The target is a SnoaL-like domain-containing protein.

Target sequence: MSPFDGVSPEQFIADFMTSFTDEIVRGEEDPGPIVDRYYTPDMIQIADGVRIDRDKLIAHIRPVRKNLTHYRLEVHEALASGNRIAARFTLHGQMRKKAVATEVHFFGELAADGRMSRAHQLTRALPTGQGGQGGQPAPGKEEA

Starting antibody Fv, with the heavy chain (HC) and light chain (LC) each numbered sequentially: VH: EVQLVESGGGLVQPGGSLRLSCAASGFSISYSIMTWVRQAPGKGLEWVSVIYRGGGAKYADSVKGRFTISRHNSKNTLFLQMNSLRAEDTAVYYCARRYDDSDFDVWGQGTTVTVSS VL: DIQMTQSPSSLSASVGDRVTITCRASQSIYDDLNWYQQKPGKAPKLLIFAASSLHTGAPSRFSGSGSGTDFTLTISSLQPEDFATYYCQQTYRSFRTTFGQGTKLEIK

Predicted starting complex, target first:
Amino acid sequence: MSPFDGVSPEQFIADFMTSFTDEIVRGEEDPGPIVDRYYTPDMIQIADGVRIDRDKLIAHIRPVRKNLTHYRLEVHEALASGNRIAARFTLHGQMRKKAVATEVHFFGELAADGRMSRAHQLTRALPTGQGGQGGQPAPGKEEA
Amino acid sequence: EVQLVESGGGLVQPGGSLRLSCAASGFSISYSIMTWVRQAPGKGLEWVSVIYRGGGAKYADSVKGRFTISRHNSKNTLFLQMNSLRAEDTAVYYCARRYDDSDFDVWGQGTTVTVSS
Amino acid sequence: DIQMTQSPSSLSASVGDRVTITCRASQSIYDDLNWYQQKPGKAPKLLIFAASSLHTGAPSRFSGSGSGTDFTLTISSLQPEDFATYYCQQTYRSFRTTFGQGTKLEIK
């Protein structure tokens, strides 16, 4: 059973990233249960060469909650094959006074229940209105 | 076309219960952040509840413990179960899709709930 | 909760007028403020997000300004379709978003 049945790859990645980001950024509860609803317990993400497991992802949520005030995802393209998804998208964000934008090239693997088990991404900071530097991270975003 | 249609509003006595429905078309509700917002007669907008992709839910303090947001993915339908209704719950209830950081990009037409003895 | 106070509560104006509506937050919300337009019997429609960014499809005669606690929505040249009620909304940090009480803009 494909975890993408009935949903375009673009829609899937947009909804996954937007829902996770909003729940971790705006929530007040312990981040562990939130992460567990989106990622498998054995998840591994490689972000710009940095290995992120579940515990490291959880540890970084508090700084994101403190500093991120606005977030918008713009999906450019996505492809899926079997349980894998590849996408290119831009994260637009507001870190207090600073506008930031980051283009992300993303490869992911999903469990049958739609949770992410593996991810690999490379990022590129985009020019903004000079209020901010760098980009808002993807889901798992405290490492960027 | 992306569309939301609310139903299930009506007249109910204080202490009663009512379940609102919001049928979605043109997109899958199962992956979206879905929200209820209400508007009392002659008043402004008040956020009521949100449900996230993974099933996590949040509520306004005024309704917490009395209202439950849920969805049925195979029916592509969002619900708001309202229990222990009070006069101050009288409002038009809108469902809305959240596209981004609290930006509500698709709204239903609303359904009216009147709580009166 | 963060309270949002709009002024004026209602306003009469003529087509072609420049119209200004204000919104004040009970604490600093930086630029985490949206503006919506609502016509009678219709759901609200987003006009401005992040205090000053025009939403796709909103007319260019709408503009927003401000940060911190004081915000302004401006309509540079009022059109017949702009007679509506306008709401500000804070989106600062928490899931607990709040709206202003609204400003009704009526034809003079």

All structures and binding outcomes here are computational predictions, not measurements.

The first step, LC F95P, ranks worse than the starting design. In CDR-L3, F95 lies against target R26, at the end of a helix, and with proline there is no reliable pose. Proline probably cannot cover the arginine as an aromatic ring does, and it also constrains the loop.

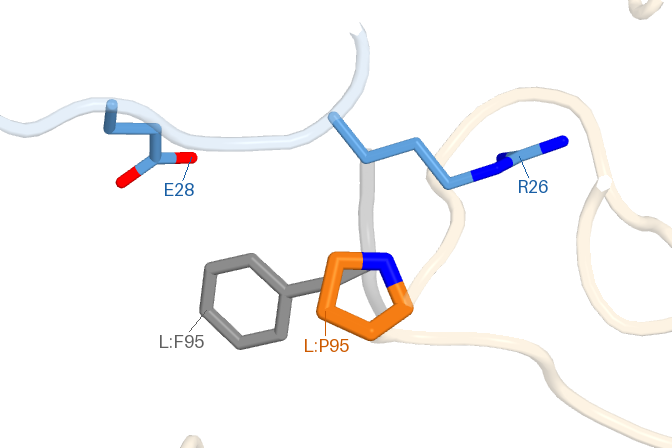
LC F95P laid onto the earlier pose near target R26 and E28, with the old side chain gray, the new one orange and target residues blue. Throughout, dashed lines are the polar contacts of just the one model drawn; the text follows the consensus of the predictions, so the two can differ.

LC S94I is expected to hurt a lot. This CDR-L3 serine hydrogen-bonds to target R26 through its backbone, and the variant has no convincing placement on the target. Isoleucine has the same backbone atoms, so its branched bulk may be keeping the loop from presenting them.

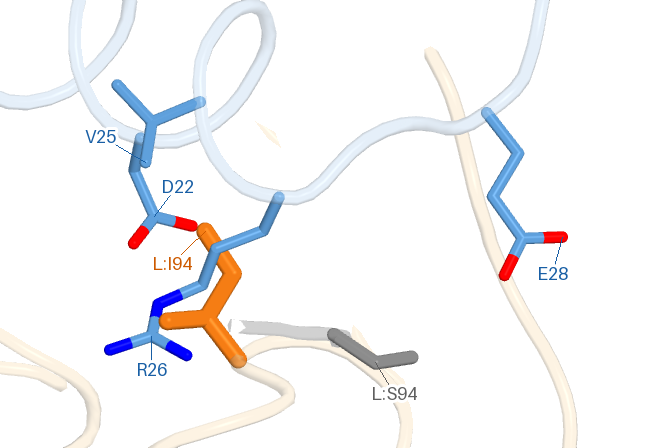
LC S94I on the earlier pose, with target D22, V25, R26 and E28.

With HC G56N, the design ranks worse. G56 in CDR-H2 only grazes target E23 and R37, and the variant's pose is too uncertain to read. Those faint contacts explain little, though the loop may need a backbone shape that glycine adopts easily.

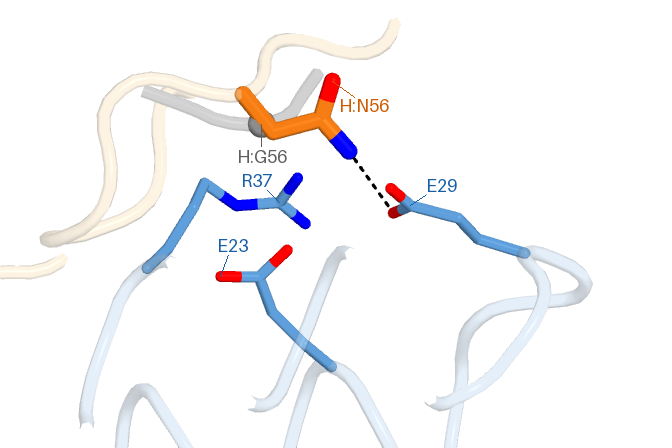
HC G56N beside target E23, E29 and R37.

LC F95I ranks far worse. The parent's ring rests on target R26, whereas the isoleucine variant finds no dependable pose. Taken with the proline result, this suggests that a nonpolar side chain is not enough and that the flat aromatic face matters.

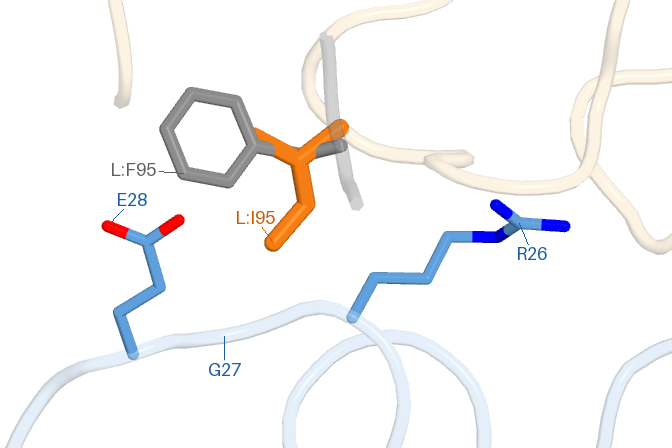
LC F95I overlaid on the earlier pose, near target R26, G27 and E28.

HC S32N is also expected to hurt badly. S32 in CDR-H1 just brushes D15 on the target helix, and asparagine leaves the complex without a trustworthy pose. So small an original contact does not account for the size of the drop.

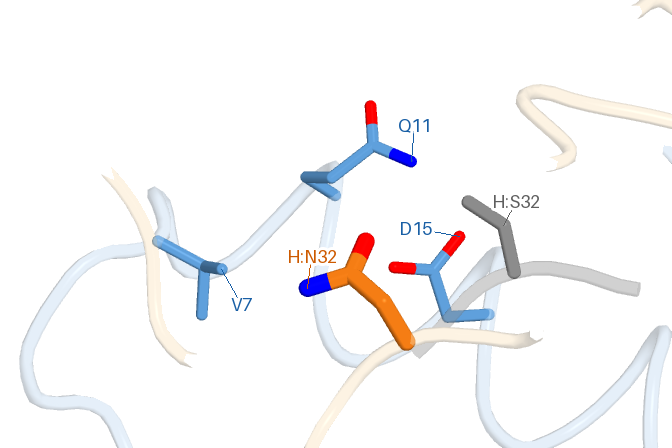
HC S32N with target V7, Q11 and D15.

HC D100S ranks better and becomes the parent. Both aspartate and serine at this CDR-H3 position make only glancing contact with target T18 and L73, so no new interaction explains the gain. One possibility is that removing a negative charge suits a helix that carries target D15 and D22.

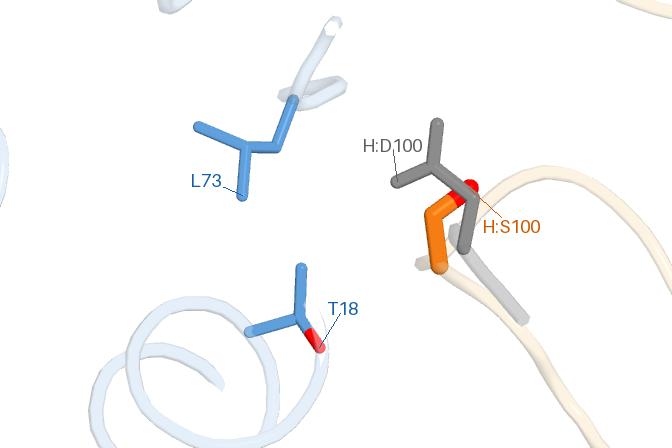
HC D100S near target T18 and L73, with the old binder laid onto the new pose.

HC S28T is expected to help, and it is carried forward. The CDR-H1 serine skims target D5, G6, V7 and Q11, while threonine skims only G6. Elsewhere, LC Y30 now packs against target T69, LC R93 hydrogen-bonds to the backbone of target K66, and LC F95 forms a backbone-to-backbone bond with target R26. HC R53 loses its bond to the backbone of target G114. The benefit may come from a small adjustment in how the Fv sits, since the threonine itself touches so little.

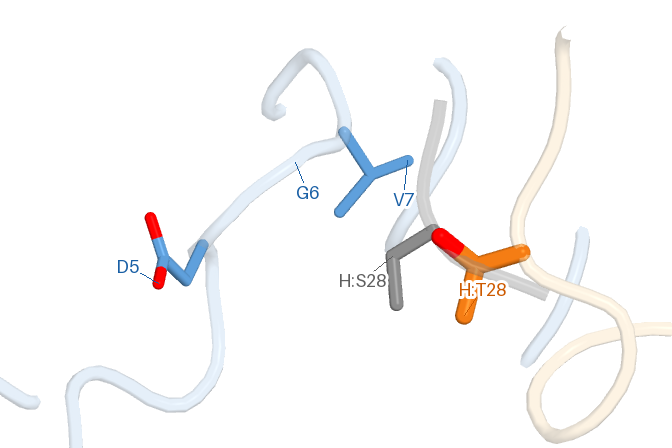
HC S28T next to target D5, G6 and V7.

The next step, HC S32R, ranks better and is kept. In this parent the serine has no consistent contact, but arginine packs against target D15 and forms a salt bridge with it. Its length and positive charge, both missing from asparagine, plausibly make the difference. LC R93 and S94 also gain backbone bonds to target R26, while LC F95 loses its own and LC Y30 comes off target T69.

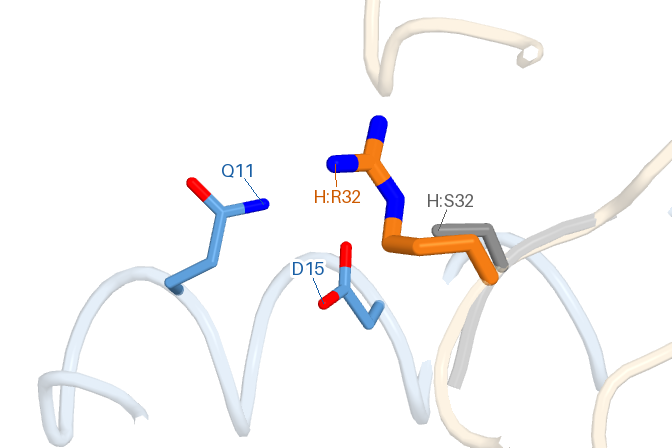
HC S32R with target Q11 and D15.

LC S94P ranks far worse than this new parent. The serine's backbone bond to target R26 gives way to a complex with no reliable pose. Proline is rigid and lacks a backbone NH, so it may distort the stretch of CDR-L3 that holds the arginine.

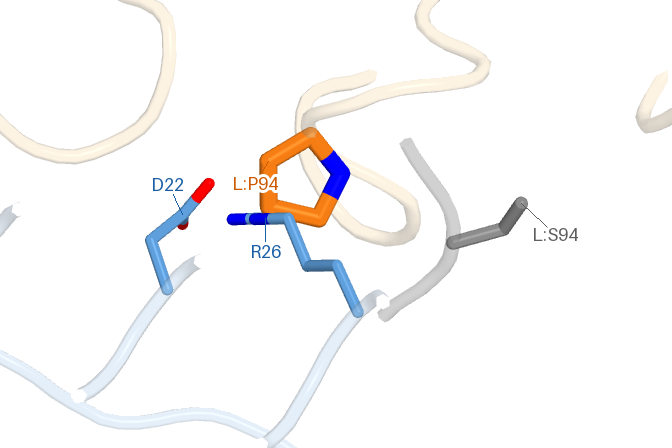
LC S94P placed on the earlier pose, beside target D22 and R26.

LC S94L is expected to hurt severely too. Leucine packs against target D22 instead of bonding to R26, and the binder shifts. LC T91 loses its backbone bond to target R26, and LC R93 ends up near that like charge, although HC R98 moves away from it. HC R53 leaves target Y38 and packs on D15. Isoleucine, proline and leucine all fare poorly here, which suggests that the loop needs a small, polar residue to keep its fit.

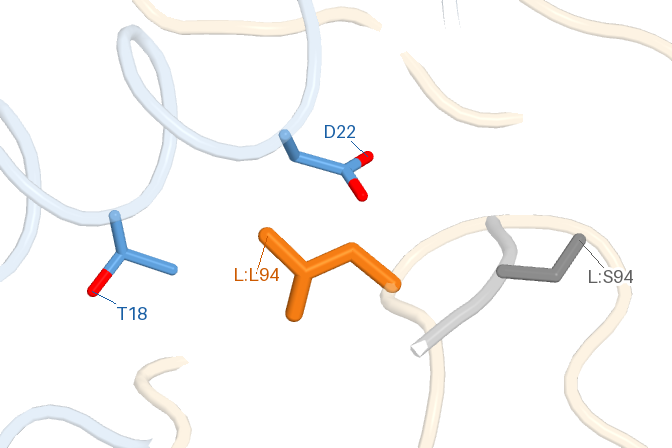
LC S94L near target T18 and D22, with the old binder superimposed on the new pose.

LC Y30R leaves the ranking about the same, so the parent stays. The CDR-L1 tyrosine packs on target H70 and Q94, whereas arginine packs on and hydrogen-bonds to target T69. Meanwhile, LC D32 loses its packing on target H70, and LC Y92 its packing on T69. This looks like an even trade at a tolerant edge of the interface.

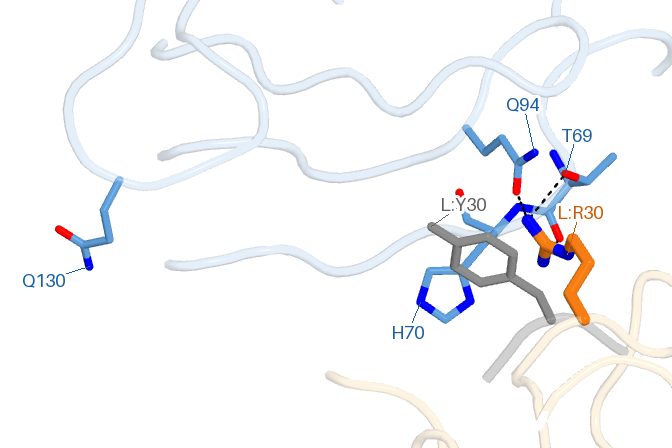
LC Y30R among target T69, H70, Q94 and Q130.

HC K58Y is expected to help and joins the parent. The CDR-H2 lysine forms a salt bridge with E29 in a target loop. Tyrosine gives that up, but packs on target E23 and hydrogen-bonds to both E23 and R37. Its hydroxyl can donate and accept, which suits an acid and a base together, and its ring probably anchors better than a flexible lysine. LC F95 also gains contact with target G27. The design ranks better despite losing the contacts of LC Y30 with target Q94, LC D32 with target H70, and the LC R93 backbone with target R26.

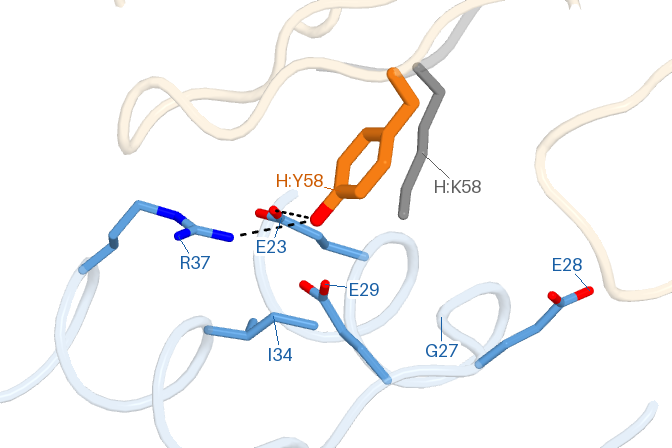
HC K58Y with target E23, G27, E28, E29, I34 and R37.

For HC R53I, the ranking is far worse. This CDR-H2 arginine lies against target F12, F16 and Y38, and its backbone bonds to target S19. Isoleucine keeps the backbone bond but packs only on target D15 and S19. The pose shifts, HC Y31 moves from target V7 to P3, and HC Y58 loses its bond to target R37. A new backbone bond from HC G54 to target Y38 does not compensate. Arginine's reach and flat, charged end seem to suit the aromatic cluster better than a short hydrophobic side chain.

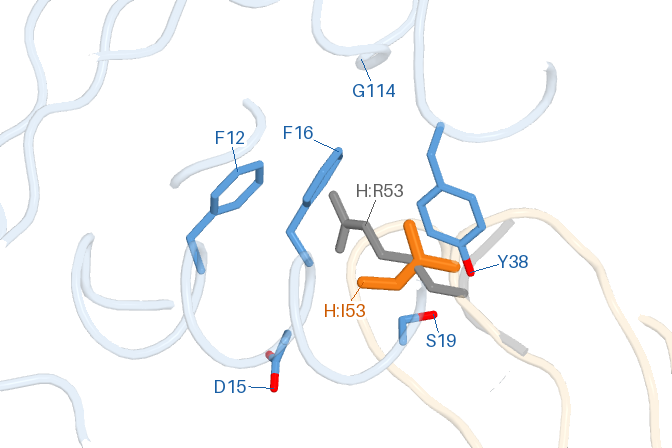
HC R53I with target F12, D15, F16, S19, Y38 and G114.

HC Y31L is expected to hurt considerably. Tyrosine and leucine both pack on target V7, so the local contact in CDR-H1 does not explain it. Farther off, HC R53 loses target Y38, and LC R93 loses its bonds to the backbone of target R65 and K66. New contacts from HC G54, LC Y30 and LC S94, to target Y38, H70 and D22 respectively, do not make up for this. The larger ring may help seat the whole Fv.

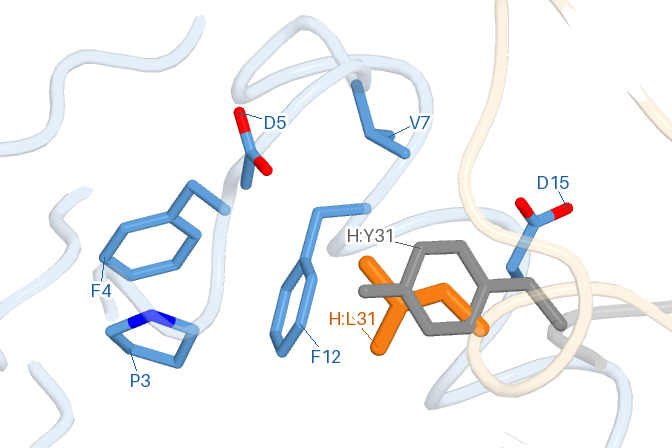
HC Y31L near target P3, F4, D5, V7, F12 and D15.

LC R93N ranks far worse. From CDR-L3, arginine reaches the backbone of target R65 and K66, while asparagine merely grazes target R26. The binder moves, separating HC Y31 from target V7 and breaking the HC Y58 bond to target R37, though new bonds form to target G114, R37 and R26. Asparagine is probably too short to preserve this anchor on a separate target helix.

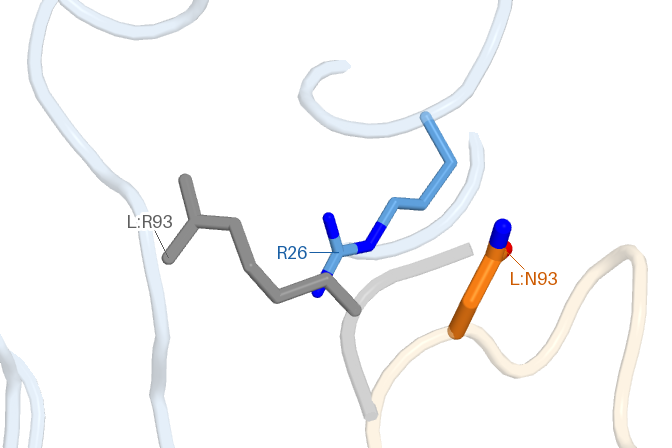
LC R93N beside target R26, with the old binder laid onto the new pose.

The best design overall carries HC S28T+S32R+K58Y+D100S and the original LC. It ranks far better than the start, and its interface is predicted with confidence.

Its sequence: VH: EVQLVESGGGLVQPGGSLRLSCAASGFTISYRIMTWVRQAPGKGLEWVSVIYRGGGAYYADSVKGRFTISRHNSKNTLFLQMNSLRAEDTAVYYCARRYSDSDFDVWGQGTTVTVSS VL: DIQMTQSPSSLSASVGDRVTITCRASQSIYDDLNWYQQKPGKAPKLLIFAASSLHTGAPSRFSGSGSGTDFTLTISSLQPEDFATYYCQQTYRSFRTTFGQGTKLEIK

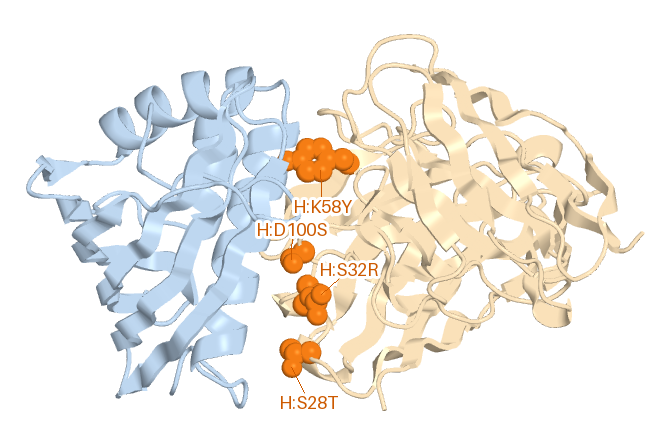
The final complex, with the target pale blue, the binder pale orange and the side chains that differ from the start as orange spheres.

The predictions favor a binder that follows the target helix from F12 to R26 and answers its acidic residues. HC R32 forms a salt bridge with target D15, HC R98 and Y52 engage target D22, and HC Y58 links target E23 and R37. HC I33 packs on target S19 and D22. Beside target T18, neutral serine is preferred to aspartate at HC 100, and at the periphery threonine is preferred to serine at HC 28.

The favored designs also keep a long arginine at HC 53 against target F12, F16 and Y38, tyrosine at HC 31 on target V7, and arginine at LC 93 reaching the backbone of target R65 and K66. Target R26 is best served by backbone bonds from LC T91 and a small LC S94, with an aromatic ring at LC 95. LC 30 accepts either tyrosine or arginine.

The predictions argue against bulky hydrophobic residues or proline at LC 94, replacing the rings at LC 95 or HC 31 with aliphatic side chains, shortening the arginines at HC 53 or LC 93, and asparagine at HC 32 or 56.